The target is the bacterial small ribosomal subunit protein uS8.

Target sequence: MIIDPIGDLLTRVRNAYLSRKIEVKVPYSKIKEDISKILKKNKYISDFEVVDEGNNKKSILLKLNDVRVTKYIPTLTRISKPGQRIYVGARDIKKSRNGHGIYIISTPKGVITGYEARSLNVGGELLCEVY

Starting binder: SDEEILAYDERMRRNVRRDRKRPDPEAQNRLVGIQDPDDPDALTLEKMARIFDDYERGIDEVELEVRANQ

Modelled complex:
């Protein structure tokens, strides 16, 4: 059992990048798929797909950028954790810790970037930062 | 699906209801690197209450939209 599936996803992606791997597979969950969509849209990964493993089990296969070409390894930082959740309002999102990259927020309107959350005037749970 | 949206909303509402009972703005400030209590970005109990109210309002709006389409 994974206590923090979001933290596990971020750690596996970071470790895969540091090892110069081209892909990494993680156990499926809806929140991980939603985060993967944002990572792809913002070009922090090249692609992902949901893979049926059988026995009602699924995985997400994340296809990473080729670091030899991009010359850049993303930093993925977990912020809100199951034991200590971090909530932000729409008005507060622009005040990021680093001022760069993206925030990923779980909101009533879905799992979206901080920029999208501010545009929609919604707050939520600040899941992670990627830069 | 509408059922998944409503289940997600209920989970969010449960989390907010639980976390509203024991707010800890100082812990949240430390996690985001805010050390100075006079920092304009520092959370206070009042700011957290506003954030929770806005979050629940958003949940309610989505739930109403889903039910209006049923």
């Amino acid at each position: 059992m994974i206590i923090d599936p979001i933290g596990d996803l971020l750690t596996r992606v970071r470790n895969a990048y540091l090892s110069r791997k081209i892909e990494v597979k993680v156990p499926y969950s809806k929140i991980k798929e939603d985060i993967s969509k944002i990572l792809k849209k913002n070009k922090y990964i090249s692609d992902f797909e949901v893979v049926d493993e059988g026995n009602n089990k699924k995985s997400i296969l994340l296809k990473l950028n080729d670091v030899r070409v991009t010359k850049y390894i993303p930093t993925l930082t977990r912020i809100s954790k199951p034991g200590q959740r971090i909530y932000v309002g729409a008005r507060d999102i622009k005040k990021s810790r680093n001022g760069h990259g993206i925030y990923i927020i779980s909101t009533p309107k879905g799992v979206i970037t901080g920029y999208e959350a501010r545009s929609l005037n919604v707050g939520g749970e600040l899941l992670c930062e990627v830069y | 699906s509408d059922e998944e949206i409503l289940a997600y909303d209920e989970r969010m509402r449960r989390n907010v209801r639980r976390d509203r009972k024991r707010p800890d703005p100082e812990a949240q400030n430390r996690l985001v690197g805010i050390q100075d209590p006079d920092d304009p970005d520092a959370l206070t109990l009042e700011k957290m209450a506003r954030i929770f109210d806005d979050y629940e309002r958003g949940i309610d709006e989505v739930e109403l939209e889903v039910r209006a389409n049923q």

All structures and effects on binding here are computed predictions, plausible but never measured.

Q: What does L43Y do to the binder's loop, where Leu43 only grazes the target's Tyr87?

A: Predicted affinity increases greatly, and this candidate becomes the parent, the design on which further swaps are made. Tyr43 rests against the target's Asp92. A longer side chain with a polar tip probably suits this charged spot better than leucine.

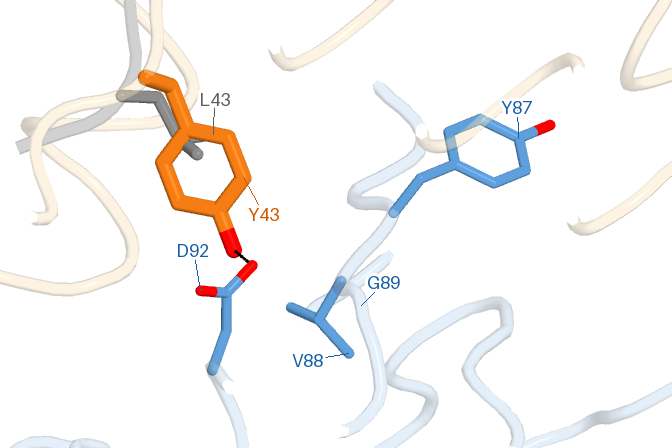
L43Y near target Tyr87 and Asp92, with the old side chain gray, the new one orange and target residues blue. Throughout, dashed lines are the polar contacts of just the one model drawn; a bond that most other predictions lack is treated as absent in the text.

Q: How does V32D/D41W/Y55N fare? In the binder, Val32 of helix 2 brushes target Ile86, and loop residue Asp41 has no steady partner. Tyr55 of helix 3 lies against target Tyr87, Thr107, Pro108 and Gly124, and hydrogen-bonds to the Ser106 backbone.

A: It ranks far lower than the parent, with no reliable binding pose. Losing the ring at position 55 is a plausible cause, but the swaps cannot be separated.

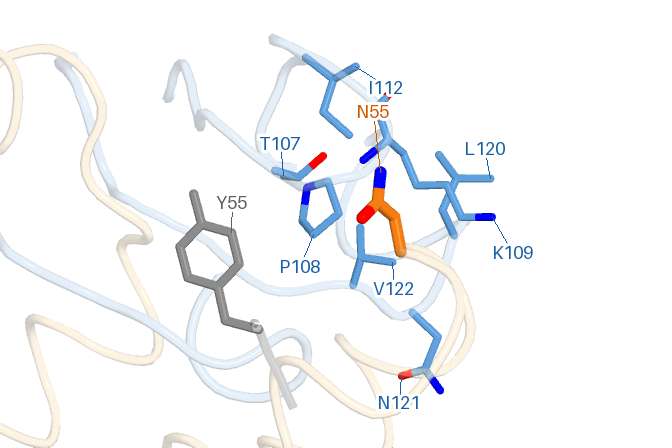
Y55N on the parent's pose, near target Thr107, Pro108 and Lys109.

Q: What about D19N/L31V/D41S? Asp19 in binder helix 1 touches target Arg85 and Tyr87, hydrogen-bonding to the latter. Leu31 in helix 2 meets target Ile86, while the binder's Asp41 makes no lasting contact.

A: The combination is predicted to be strongly deleterious, and the binder cannot be placed with confidence. An altered hydrogen bond or reduced nonpolar contact could contribute.

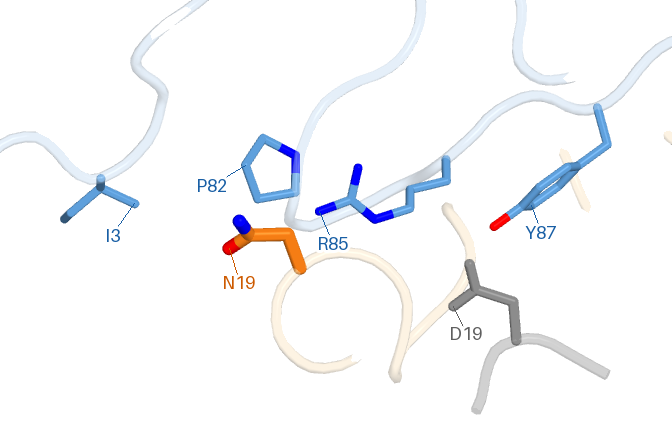
D19N on the parent's pose, beside target Arg85 and Tyr87.

Q: What happens when Y55E alone replaces the binder tyrosine lying against target Tyr87, Thr107, Pro108 and Gly124?

A: Predicted affinity decreases sharply, and no convincing complex forms. This patch probably needs nonpolar cover, and burying a carboxylate there would cost it its favorable contact with water.

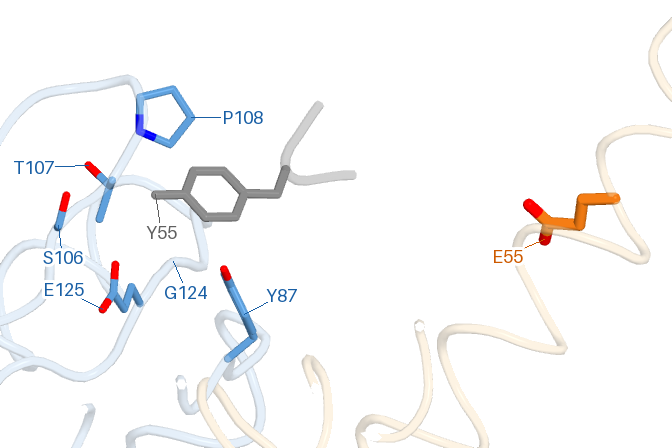
Y55E on the parent's pose, among target Tyr87, Pro108 and Gly124.

Q: And L31V by itself, at the helix 2 leucine that touches target Ile86?

A: This candidate is far inferior by the score. Valine is shorter and less suited to a helix than leucine, but without a dependable pose the cause remains uncertain.

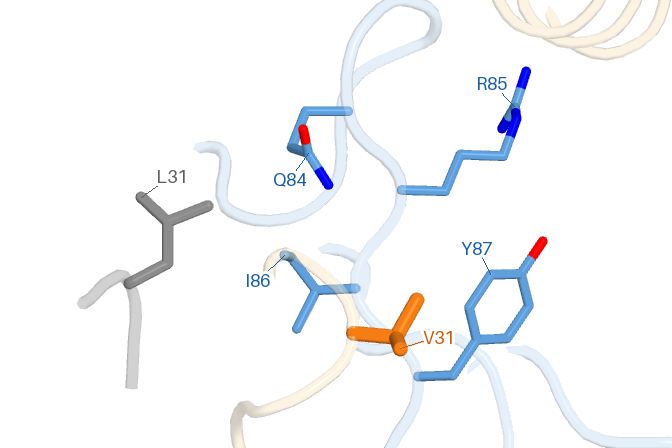
L31V on the parent's pose, near target Gln84 and Ile86.

Q: Where does Y8T/A27L/Y55F land? Tyr8 in binder helix 1 hydrogen-bonds to target Ser106 and the Thr107 backbone, and Ala27 in helix 2 skims target Gln84. The binder's Tyr55 covers the patch around target Pro108 and bonds to the Ser106 backbone.

A: It ranks far lower, and its placement is unreliable. The polar links from both tyrosines are presumably disturbed, though no single swap can be blamed.

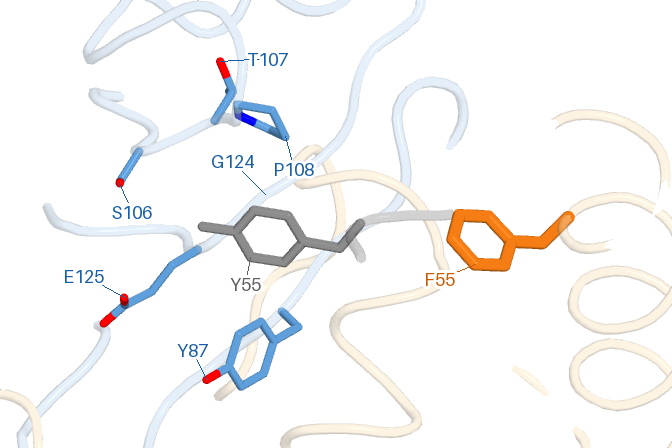
Y55F on the parent's pose, near target Ser106, Thr107 and Pro108.

Q: What comes of Y43F/Y55I/I59T? The binder's Tyr43 leans on target Asp92, while Tyr55 and Ile59 of helix 3 both touch target Pro108.

A: The modelled interface deteriorates severely, leaving no trustworthy pose. The loss could come from the missing hydroxyl at position 43, the changed surface facing target Pro108, or both.

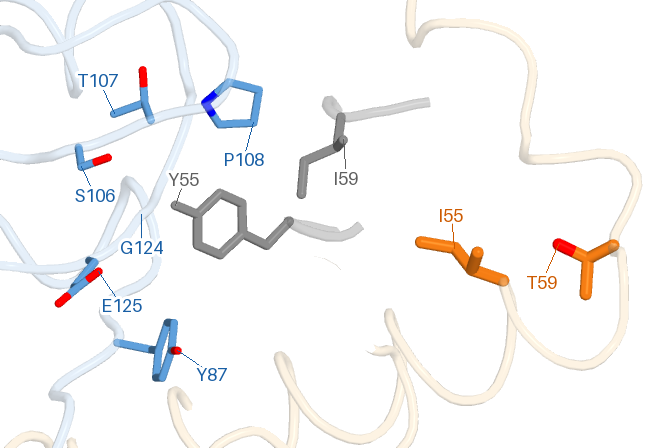
Y55I/I59T on the parent's pose, near target Tyr87, Pro108 and Gly124.

Q: What does Y55I do alone, replacing the ring that spans target Tyr87, Thr107, Pro108 and Gly124?

A: Predicted affinity increases, and the parent now carries L43Y/Y55I. Ile55 sits against target Pro108, Gly123 and Gly124. Elsewhere, binder Tyr8 gains contact with target Gly110, and binder Met12 with target Thr107. A compact nonpolar side chain apparently suffices here, without a ring or a bond to target Ser106. The previous candidate's loss therefore seems to involve Y43F or I59T.

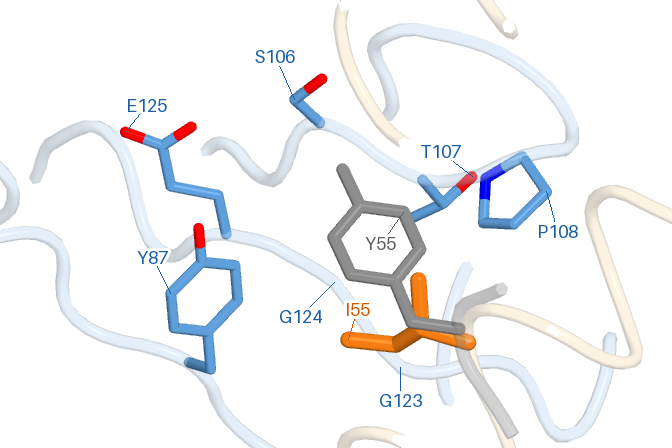
Y55I among target Pro108, Gly123 and Gly124.

Q: How does this parent respond to L31A, which shortens the helix 2 side chain touching target Ile86?

A: The swap is predicted to be highly deleterious, and no pose is dependable. Reduced contact with Ile86 may matter in this particular sequence, though that is only an inference.

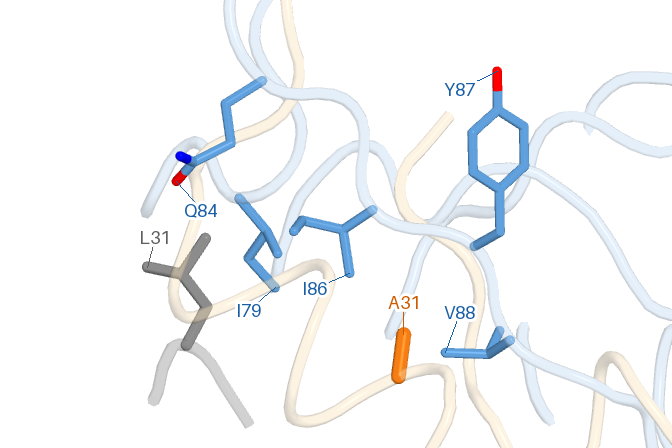
L31A on the parent's pose, near target Gln84 and Ile86.

Q: What is the effect of M12Y/D19I/D41M? In binder helix 1, Met12 touches target Thr107 and Pro108, and Asp19 hydrogen-bonds to target Tyr87. In this parent, binder Asp41 forms a salt bridge with target Lys94.

A: Predicted affinity decreases steeply, and the binder finds no clear placement. Nonpolar side chains cannot keep the aspartates' polar bonds, and tyrosine might crowd position 12, but each swap's share is unknown.

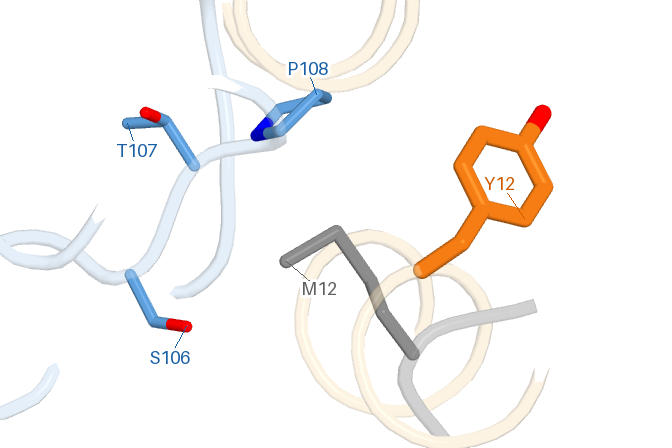
M12Y on the parent's pose, beside target Ser106, Thr107 and Pro108.

Q: What about D54E, at a helix 3 aspartate with no steady target contact?

A: It is predicted to be about neutral, so the parent stays. The longer Glu54 reaches target Gly89 and hydrogen-bonds to the backbones of Ala90 and Gly123. Losses elsewhere may offset this: binder Tyr8 leaves target Val111, and binder Tyr43 loses a hydrogen bond to target Asp92.

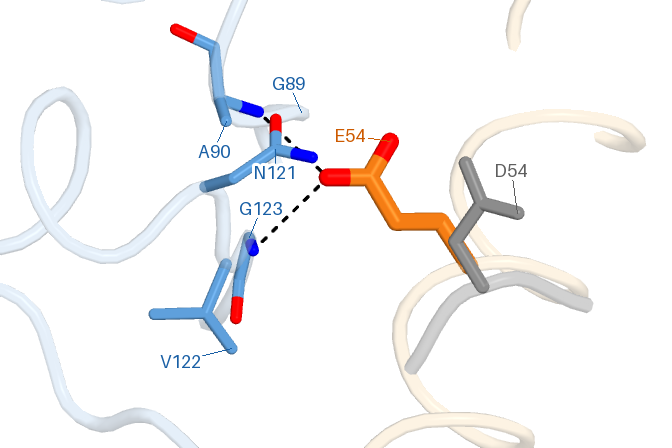
D54E near target Gly89, Ala90 and Gly123.

Q: How does V16I/R18I/F52Y compare? The binder's Val16 in helix 1 and Phe52 in helix 3 both press on target Tyr87, and its Arg18 sits near the like charge of target Arg85.

A: The candidate is far inferior by the score and lacks a credible pose. Extra bulk around Tyr87 may outweigh any relief from charge repulsion, although none of the swaps is isolated.

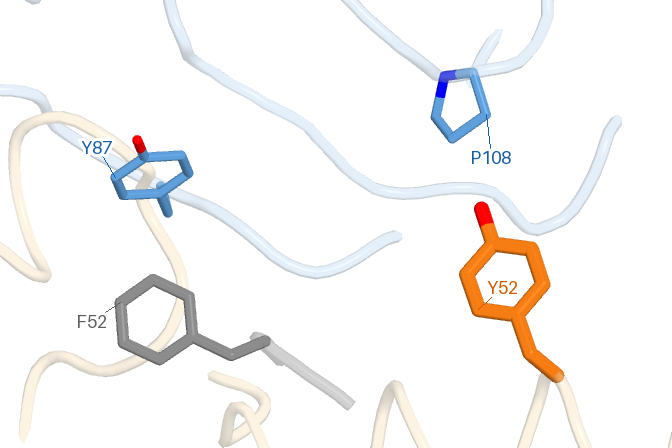
F52Y on the parent's pose, beside target Tyr87 and Pro108.

Q: What follows from N15D/K47A/I51Y? Asn15 in binder helix 1 lightly touches target Arg85 and Tyr87. In helix 3, Lys47 forms a salt bridge with target Asp92, and Ile51 lies along target Tyr87, Val88 and Gly89.

A: The modelled interface deteriorates badly, and the binder's position becomes uncertain. Alanine cannot keep the salt bridge and tyrosine may be too large against the target's strand, so either could contribute.

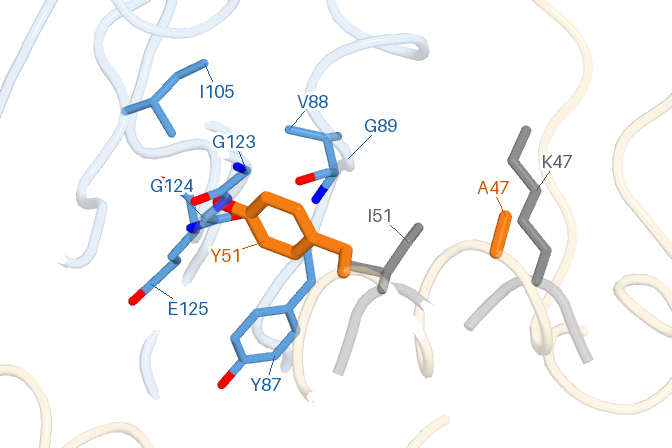
K47A/I51Y on the parent's pose, near target Tyr87, Val88 and Gly89.

Q: What does L31A/D54E/L64R do? The binder's Leu31 touches target Ile86, while Asp54 and Leu64 of helix 3 have no regular partners.

A: This candidate ranks higher and becomes the parent. Ala31 still touches target Ile86, Glu54 meets target Gly89 and bonds to the Ala90 and Gly123 backbones, and Arg64 makes no steady contact. Binder Asp41 and Lys47 now nestle against target Lys94 and Asp92, respectively. Binder Tyr8 loses contact with target Gly110, and binder Tyr43 its hydrogen bond to target Asp92. Since L31A alone ranks far lower and D54E alone is neutral, the gain seems to depend on L64R or on the combination. The contacts do not explain it.

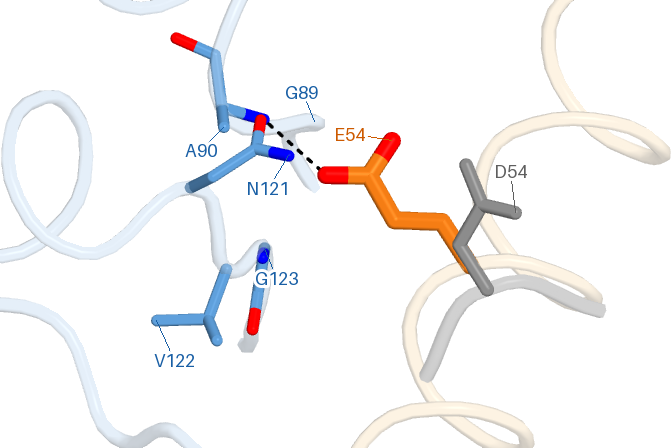
D54E beside target Gly89, Ala90 and Gly123.

Q: And R18W/K47R/R50N? The binder's Arg18 lies near target Arg85, while Lys47 and Arg50 of helix 3 both form salt bridges with target Asp92.

A: Predicted affinity decreases greatly, with no reliable complex. Disturbed charge pairing at Asp92 is one possible cause, and the bulky tryptophan is another.

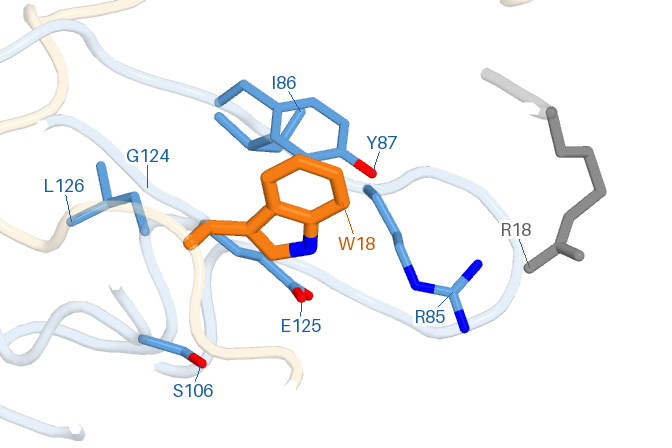
R18W on the parent's pose, near target Arg85, Ile86 and Tyr87.

Q: What does N15W do in binder helix 1, where Asn15 rests against target Arg85?

A: It ranks far lower, and no pose can be trusted. Tryptophan can stack on arginine, but there is probably too little room for it here.

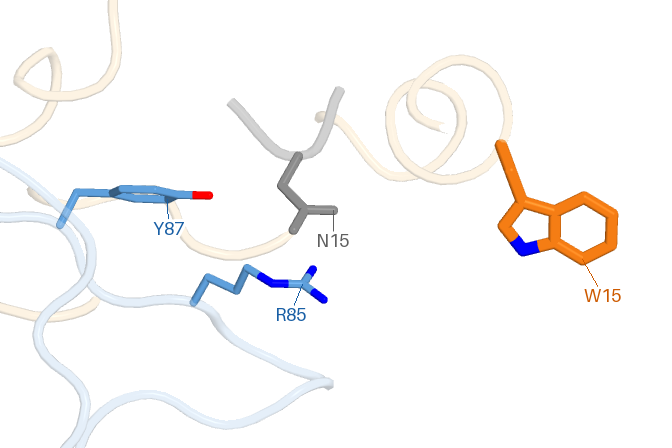
N15W on the parent's pose, beside target Arg85 and Tyr87.

Q: Which candidate ranks highest overall?

A: The one carrying L31A/L43Y/D54E/Y55I/L64R, which is far superior to the starting binder by the score and has a confidently predicted interface.

Its sequence: SDEEILAYDERMRRNVRRDRKRPDPEAQNRAVGIQDPDDPDAYTLEKMARIFDEIERGIDEVEREVRANQ

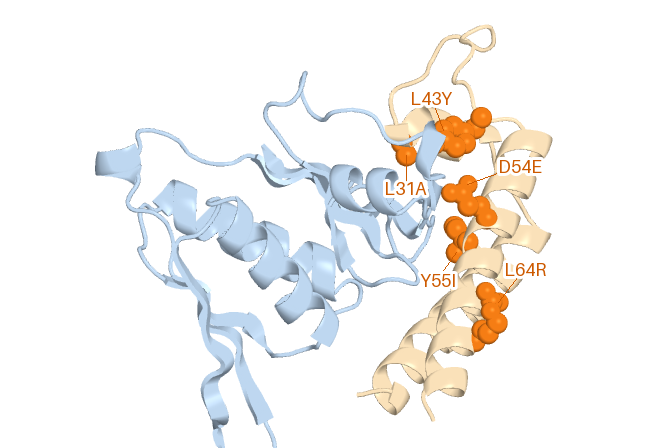
The whole final complex, with the target pale blue, the binder pale orange and side chains that differ from the start as orange spheres.

Q: What does this target want from a binder?

A: The predictions favor nonpolar cover for target Tyr87, supplied by binder Val16, Ile51, Phe52 and Ile55, and for target Pro108, supplied by binder Met12, Ile59 and Val62. At position 55, isoleucine outranks tyrosine. At position 43, tyrosine far outranks leucine, although its contact with target Asp92 does not persist in the final model.

Around this core, the models favor matched polar partners. Binder Tyr8 bonds to target Ser106 and Thr107, and binder Asp19 and Gln28 to target Tyr87. Binder Asp41 pairs with target Lys94, and binder Lys47 and Arg50 with target Asp92. The binder's Glu54 adds bonds to the target's backbone but brings no predicted gain alone.

The predictions argue against glutamate at position 55, tryptophan at position 15, and shortening the binder's Leu31 in isolation, though alanine is accepted there alongside D54E/L64R. Candidates that remove salt bridges or add bulk around target Tyr87 also rank far lower, but that warning rests mostly on combined swaps.